# A minibinder against a Uliginosibacterium PilZ domain-containing protein

Target sequence: MLVQLMEVGDIPKDTGGAEKRSSARKRVHWRMLILLNAGEKKPGYVVDVSEGGMQLQSIHSFPTGSVLDVAVFVPDARKAGSYLPTRFQCKVAYQVLKGSEVVLGVAFVGAEDEALQRLRAAMNMS

Starting binder sequence: SLFSKEELYEVELFMNLMELYEEIVERAGEEALGISKKEMEVLSLKEMEEKYEEFKKIYEALNQ

Predicted complex (target, then binder):
Amino acid sequence: MLVQLMEVGDIPKDTGGAEKRSSARKRVHWRMLILLNAGEKKPGYVVDVSEGGMQLQSIHSFPTGSVLDVAVFVPDARKAGSYLPTRFQCKVAYQVLKGSEVVLGVAFVGAEDEALQRLRAAMNMS
Amino acid sequence: SLFSKEELYEVELFMNLMELYEEIVERAGEEALGISKKEMEVLSLKEMEEKYEEFKKIYEALNQ
Repeated sequence: MLVQLMEVGDIPKDTGGAEKRSSARKRVHWRMLILLNAGEKKPGYVVDVSEGGMQLQSIHSFPTGSVLDVAVFVPDARKAGSYLPTRFQCKVAYQVLKGSEVVLGVAFVGAEDEALQRLRAAMNMS
Repeated sequence: SLFSKEELYEVELFMNLMELYEEIVERAGEEALGISKKEMEVLSLKEMEEKYEEFKKIYEALNQ
């Protein structure tokens, strides 16, 4: 499954133009969970990340302005192949249909300093 | 660190459960499991523990 996603993406061909986005964004493929009331969990992926927010890929939409509790499995920069489940509060800024799924653009509105530190470290990984 | 110990256990368990679900479906089809992804999203913690042990047994049998 993961291998096929990597082959489809052709991600390694990114050029300087795409990497020079004004928001300093990075394309990623990190697992995440949207944590809802009563223990309900909506799994999906983080597909783009910056210091101020993320894009989430999910089969569920949420209204603009919603504040979501999101567990992101952030890669551990100190231990290859390991992940650190990390909590973010995210406000939905927009959503876009992409095939049978929705891409949610979200902005961070709450995170502990350690969460942001993990995020920055993971963004600096090759 | 950002989750209580209980919350961290639960989110890690769920992710491990979903990864195992996906691997079994890839190898043996959805028929092997008797539960949909949608049903998995609302499992209680106890139900997740039970399903994880069940899926581990199925997965190990597939690897023999």

The target is a PilZ domain-containing protein from Uliginosibacterium, possibly a single domain of it. The site lies mainly on its strands, where Leu33, Leu35, Ala71, Phe73, Pro43 and Pro85 offer nonpolar surface among the charged Arg31, Glu40, Lys41, Lys42 and Arg87. The 64-residue binder meets it with an N-terminal loop, helix 1 and part of helix 2.

All structures and effects described here are computed, and none is measured by experiment. Each design is built on and compared with the template, the best design up to that point. Edits are always in the binder.

## Helix 1 and the N-terminal loop

Design 1. Modelling Glu12Thr with Asn16Gln suggests better binding to the target. In helix 1, Glu12 lies against the target's Pro85, whereas the shorter Thr12 only grazes Pro85 and Phe73. Position 16 has no lasting contact with either side chain. Removing a charge beside nonpolar surface may help, but the contacts do not explain the gain. Both edits enter the template.

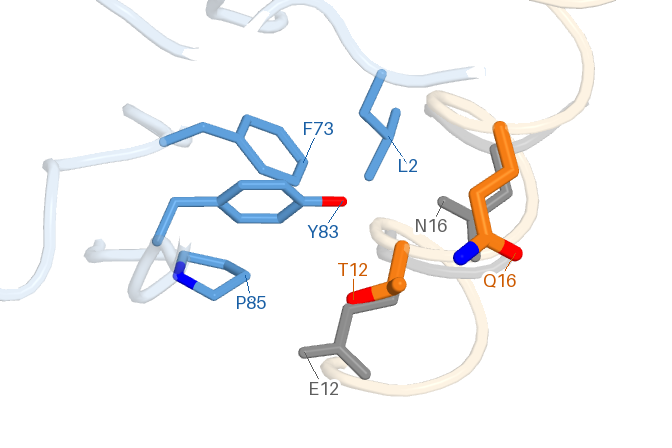
Glu12Thr and Asn16Gln near target Phe73, Tyr83 and Pro85, with old side chains in gray, new ones in orange and target residues in blue. Throughout, dashed lines are the polar contacts of just the one model drawn; the text counts only contacts that most of the models share.

Design 2. With Leu2Arg and Phe3Asn in place, the binder is predicted to bind far worse. In the template's N-terminal loop, Leu2 rests against the target's Glu114, and Phe3 sits in a pocket formed by Leu35, Ala71, Pro85, Thr86 and Arg87. The variant cannot be placed reliably on the target. A small, polar asparagine probably cannot replace the ring, though Arg2 may share the blame.

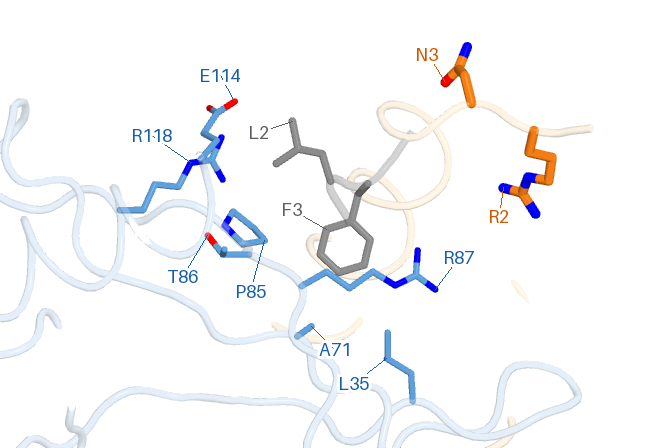
Phe3Asn and Leu2Arg laid onto the template's pose, near target Leu35, Ala71, Pro85, Arg87 and Glu114.

Design 3. With Phe14Trp and Glu22Asp, the binder is expected to bind less tightly. Phe14 in helix 1 covers the target's Leu33, Lys41 and Pro43, but tryptophan misses Lys41. Asp22 keeps the salt bridge to the target's Arg31. Other contacts rearrange: the binder's Phe3 loses Leu35, and its Met15 trades Leu33 for Tyr83. The larger ring may disturb the seating of the helix.

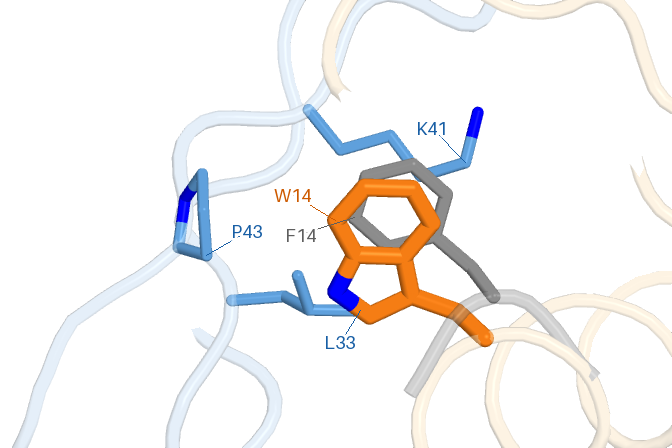
Phe14Trp beside target Leu33, Lys41 and Pro43.

Design 4 carries Val11Ile and Val42Asn. The predicted verdict is a loss. Val11 in helix 1 contacts the target's Leu33 and Leu35, while isoleucine, despite its extra carbon, contacts only Leu33. In helix 2, Asn42 keeps little of valine's contact with the target's Glu40. Either loss of packing could be responsible.

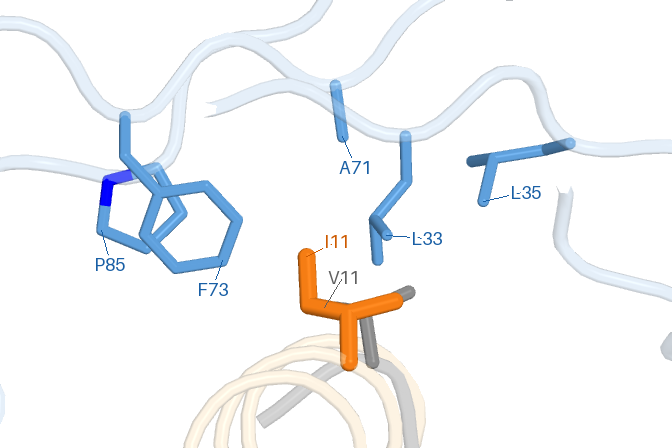
Val11Ile among target Leu33, Leu35, Ala71, Phe73 and Pro85.

## The target's arginines and the binder's N-terminus

Design 5. Modelling Glu7Arg with Glu19Thr suggests much poorer binding. These helix 1 glutamates form salt bridges with the target's Arg87 and Arg31, respectively, and both bridges disappear. Arg7 merely brushes the target's Leu35, and Thr19 has no regular partner. Putting a positive charge near Arg87 may add repulsion to the loss.

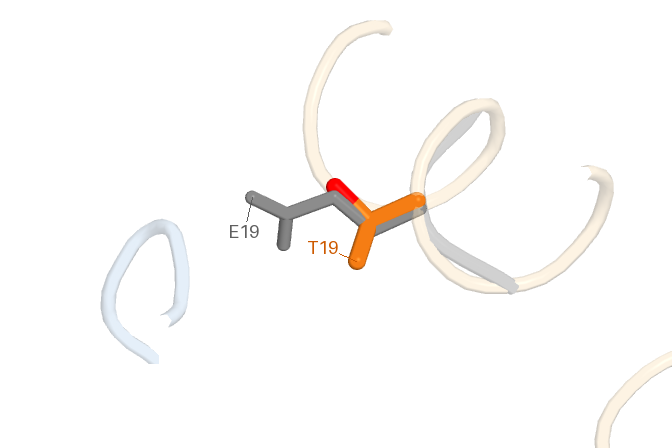
Glu19Thr with the old binder laid onto the new pose, and no target residue close enough to draw.

Design 6. With Phe3Glu and Met15Glu in place, predicted binding is far worse. Phe3 fills its pocket in the template, and Met15 in helix 1 spans the target's Arg31, Leu33 and Phe73. No dependable binding arrangement emerges for the variant. Both edits put a carboxylate against largely nonpolar surface, where shedding its water is likely to be costly.

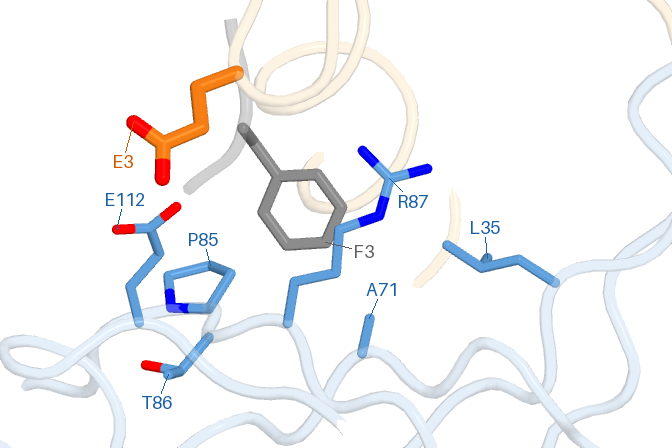
Phe3Glu laid onto the template's pose, among target Leu35, Ala71, Pro85, Thr86 and Arg87.

Design 7. With Leu2Lys and Phe3Val, the binder is expected to bind much less tightly. The template's contacts from Leu2 to target Glu114 and from Phe3 to the pocket have no trustworthy counterpart, because the binder's position is uncertain. Valine is nonpolar but probably too short to fill the space, and a lysine that could pair with Glu114 does not rescue the design.

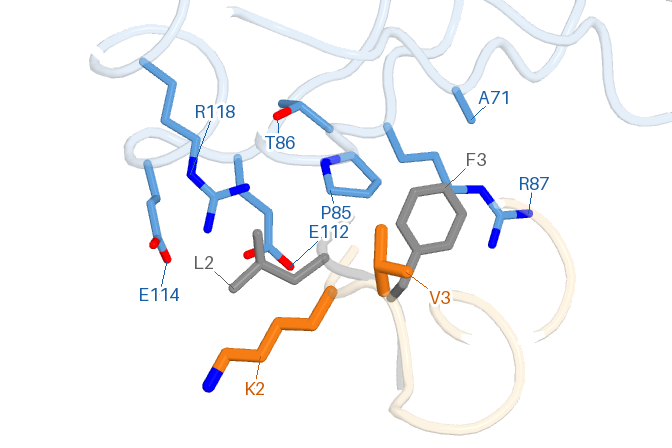
Phe3Val and Leu2Lys near target Ala71, Pro85, Arg87, Glu112 and Glu114.

Design 8 carries Ser1Asn and Phe3Tyr. The predicted verdict is a large loss. Ser1 only skims the target's Glu112 and Ala115, while Asn1 makes a backbone hydrogen bond to Glu112. Tyr3 stays in the pocket but loses Thr86, and the salt bridge from the binder's Glu7 to Arg87 breaks. Accommodating the hydroxyl may unsettle the neighbouring contacts.

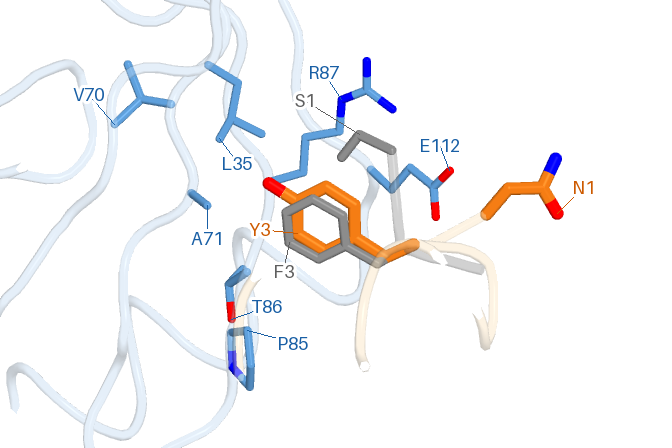
Phe3Tyr and Ser1Asn near target Leu35, Ala71, Thr86, Arg87 and Glu112.

Design 9. Modelling Leu2Gly with Met18Leu suggests better binding. Gly2 gives up leucine's contact with the target's Glu114 but hydrogen-bonds through its backbone to Arg87 and Glu112. The binder's Ser1 gains hydrogen bonds to the backbones of Arg87 and Ala115, so glycine's flexibility may let the terminus settle closer. In helix 1, Leu18 rests on the target's Pro43, which methionine hardly reaches. Either edit could contribute, and both enter the template.

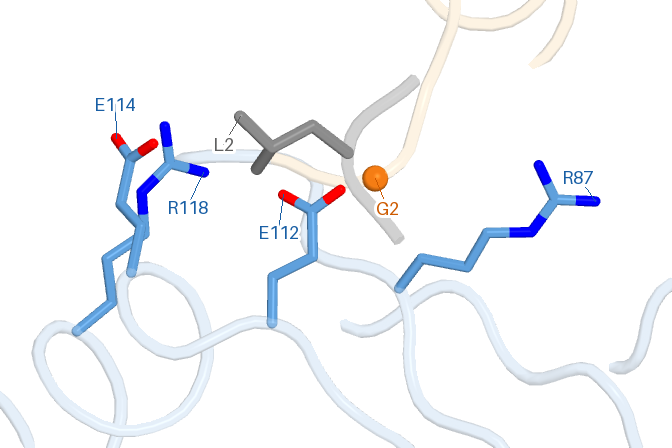
Leu2Gly near target Arg87, Glu112, Glu114 and Arg118.

## Helix 1 across the strands

Design 10. With Leu8Gln and Glu22Gln in place, the binder is predicted to bind worse. Gln8 keeps leucine's contact with the target's Pro85. Gln22, being neutral, cannot form the salt bridge to the target's Arg31 and makes only faint contact with it. The missing charge pair is the more visible explanation.

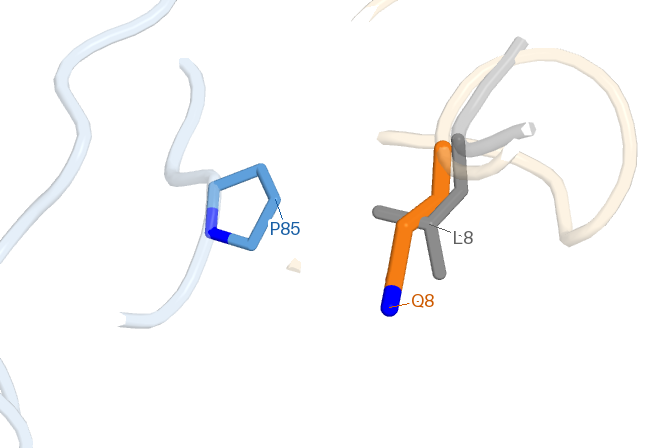
Leu8Gln beside target Pro85.

Design 11. With Leu8Gln and Glu19Met, the binder is expected to bind about as tightly as before. Gln8 again lies against the target's Pro85. Met19 replaces a salt bridge to the target's Arg31 with packing along that side chain. Unless these edits offset each other, Gln8 is tolerated, which points to Glu22Gln as the cost in design 10. The template stays unchanged.

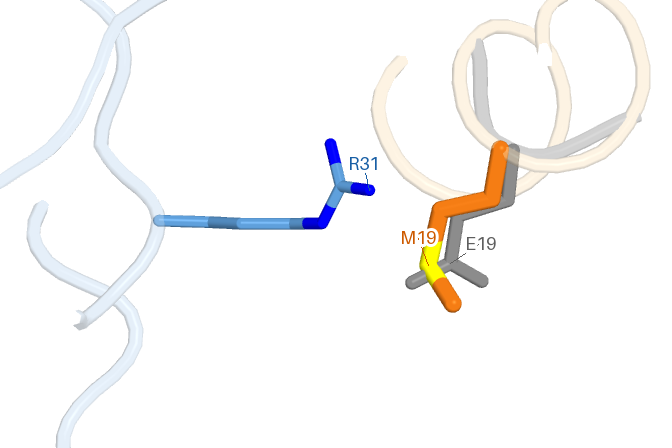
Glu19Met beside target Arg31.

Design 12 carries Glu10Phe and Phe14Tyr. The predicted verdict is a loss. Glu10 both lies along the target's Lys41 and forms a salt bridge with it. Phe10 contacts Lys41 and Gly39 but offers no charge. Tyr14 keeps the template's contacts with Leu33 and Lys41, while the binder's Glu41 and Leu43 gain backbone hydrogen bonds to that lysine. These additions apparently do not cover the lost salt bridge or any cost of the new hydroxyl.

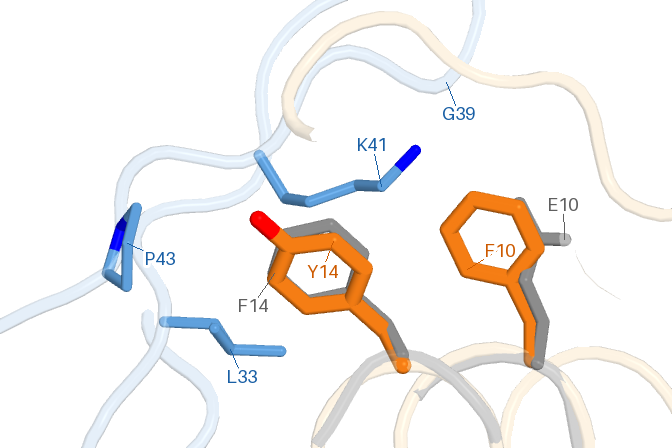
Phe14Tyr and Glu10Phe near target Leu33, Gly39, Lys41 and Pro43.

Design 13. Modelling Phe3His with Phe14Tyr suggests much poorer binding. The binder moves on the target, and His3 holds none of the pocket contacts consistently. The binder's Ser1 loses its links to Arg87, Glu114 and Ala115. Tyr14 still meets the target's Leu33 and Lys41, so the smaller, more polar ring at position 3 is the likelier cause.

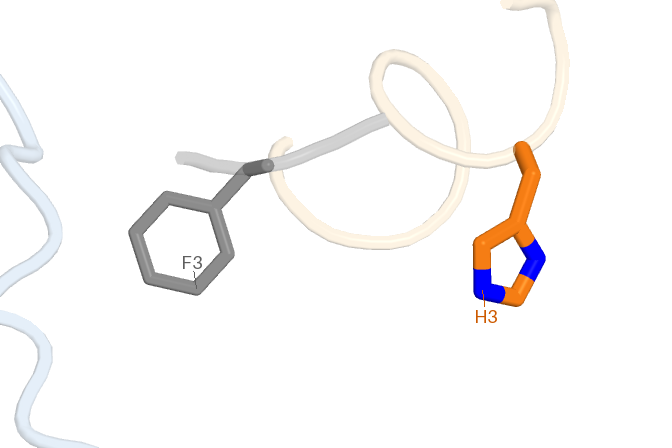
Phe3His with the old binder laid onto the new pose, and no target residue close enough to draw.

Design 14. With Val11Phe and Met48Lys in place, predicted binding is far worse. Val11 contacts the target's Leu35 in this template, and phenylalanine also reaches Leu33, Lys41 and Ala71. Yet the binder's Ser1 loses Arg87, Glu114 and Ala115, as if the bulky ring levers the terminus away. In helix 3, Met48 grazes the target's Lys41, while Lys48 finds no stable contact and may be repelled.

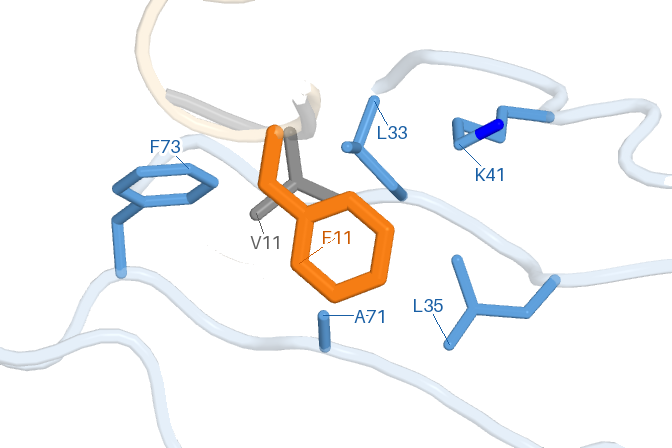
Val11Phe with the old binder laid onto the new pose, among target Leu33, Leu35, Lys41, Ala71 and Phe73.

Design 15. With Phe3Tyr and Glu10Gln, the binder is expected to bind much less tightly. Tyr3 hydrogen-bonds to the backbone of the target's Ala71 but leaves Pro85. Gln10 loses the salt bridge and most of the contact with the target's Lys41. The binder's Glu7 also parts from Arg87, and its Ser1 from Glu114 and Ala115. The new hydrogen bond seems a poor exchange for these.

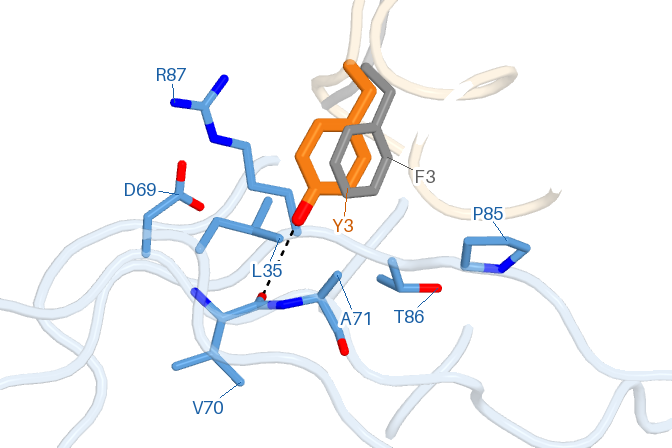
Phe3Tyr among target Leu35, Val70, Ala71, Pro85, Thr86 and Arg87.

## The Pro43 edge and the pocket beside Ala71

Design 16 carries Gln16Lys and Lys37Met. The predicted verdict is roughly neutral. Position 16 stays clear of the target, and position 37 in helix 2 only skims the target's Pro43 as either lysine or methionine. Both appear too peripheral for these edits to matter, and neither is carried forward.

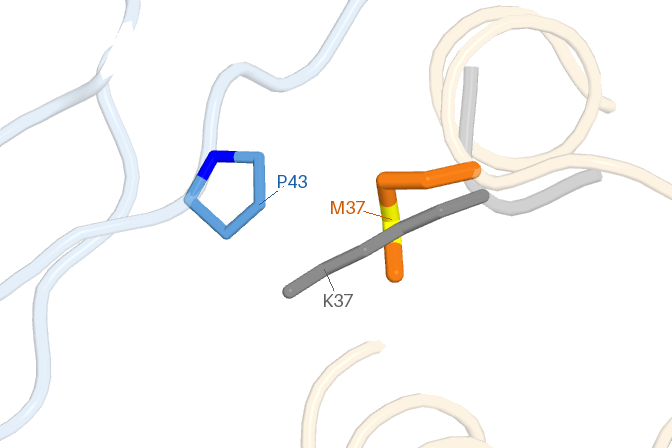
Lys37Met near target Pro43.

Design 17. Modelling Leu18Lys with Lys37His suggests poorer binding. Lys18 still lies against the target's Pro43, while His37 loses lysine's faint contact with it. Position 18 is the likelier cause, since it now brings a positive charge to a nonpolar contact in the vicinity of the target's Arg31.

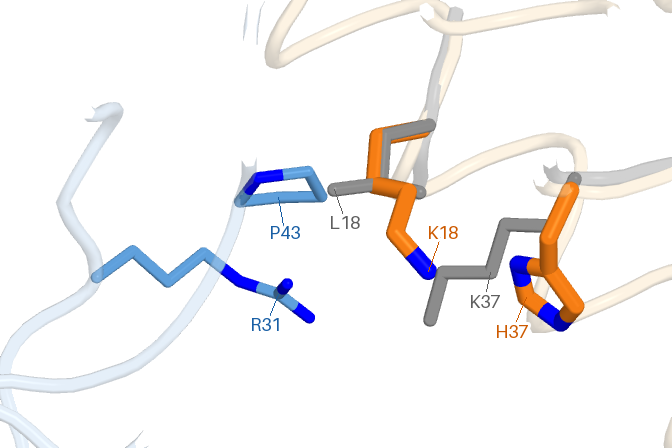
Leu18Lys and Lys37His near target Arg31 and Pro43.

Design 18. With Phe3Val and Phe14Trp in place, the binder is predicted to bind far worse. The edits replace the ring in the pocket and the ring over the target's Leu33 and Lys41, and no credible placement results. Trp14 is compatible with a defined complex in design 3, whereas both Val3 designs lack one, which implicates an underfilled pocket.

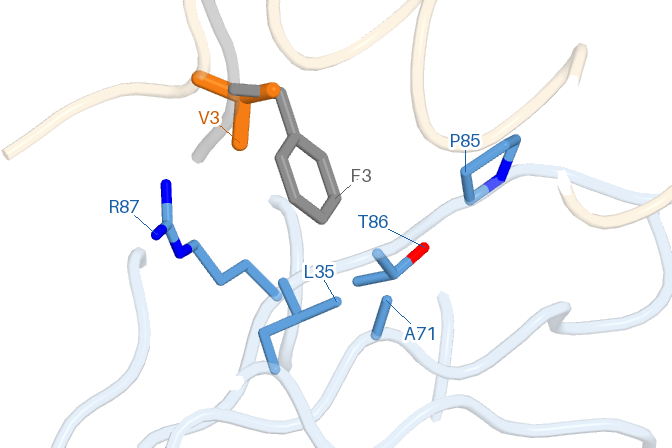
Phe3Val laid onto the template's pose, among target Leu35, Ala71, Pro85, Thr86 and Arg87.

Design 19. With Ser1Asn and Phe3Tyr, now alongside Gly2, the binder is expected to bind less tightly. Asn1 keeps the backbone hydrogen bond to the target's Arg87 but loses serine's contacts with Glu112, Glu114 and Ala115. Tyr3 again exchanges Pro85 for a hydrogen bond to the Ala71 backbone. The drop is milder than in design 8, perhaps because the salt bridge from the binder's Glu7 survives.

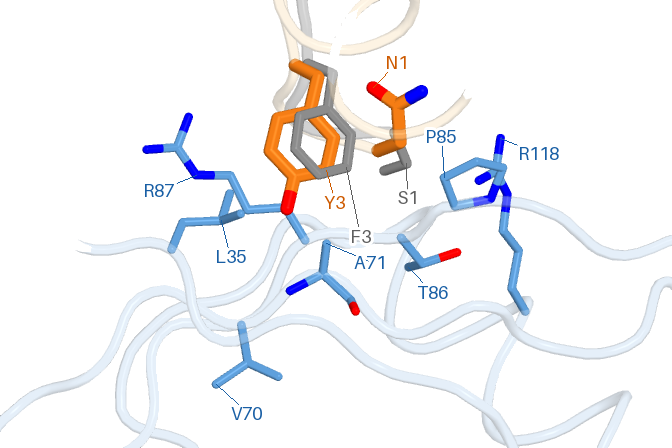
Phe3Tyr and Ser1Asn near target Leu35, Ala71, Pro85, Arg87 and Arg118.

## What the target wants from a binder

Design 9 is the best overall, carrying Leu2Gly, Glu12Thr, Asn16Gln and Met18Leu. It is predicted to bind far better than the starting binder, and its interface is modelled with confidence.

Final binder sequence: SGFSKEELYEVTLFMQLLELYEEIVERAGEEALGISKKEMEVLSLKEMEEKYEEFKKIYEALNQ

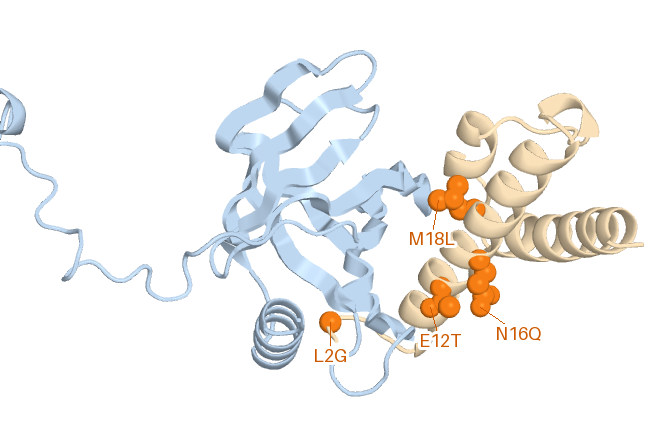
The final complex, with the target in pale blue, the binder in pale orange and side chains that differ from the start as orange spheres.

Because the edits come in pairs, preferences at single positions are inferences. The predictions most consistently favor phenylalanine at binder position 3, in the pocket of Leu35, Ala71, Pro85, Thr86 and Arg87. Every design with a smaller, more polar or charged residue there fares worse, even with tyrosine. Just before it, Ser1 and Gly2 allow hydrogen bonds to the target's Arg87, Glu112 and Ala115.

Along helix 1, the predictions favor nonpolar side chains of the right size: Val11 against the target's Leu35, Phe14 over Leu33 and Lys41, Met15 against Arg31, Leu33 and Phe73, and Leu18 on Pro43. Designs adding bulk at 11 or 14, or charge at 15 or 18, all fall behind.

Around this core, they favor acidic binder residues facing the target's basic ones: Glu7 for Arg87, Glu10 for Lys41 and Glu22 for Arg31. The binder's Glu41, never edited, pairs with Lys42 and hydrogen-bonds to the Lys41 backbone. Position 19 appears to accept methionine in place of glutamate, and positions 8, 16 and 37 show some latitude. Above all, the predictions favor avoiding edits that add a local contact while loosening the N-terminal loop or breaking the salt bridges to Arg87 and Lys41.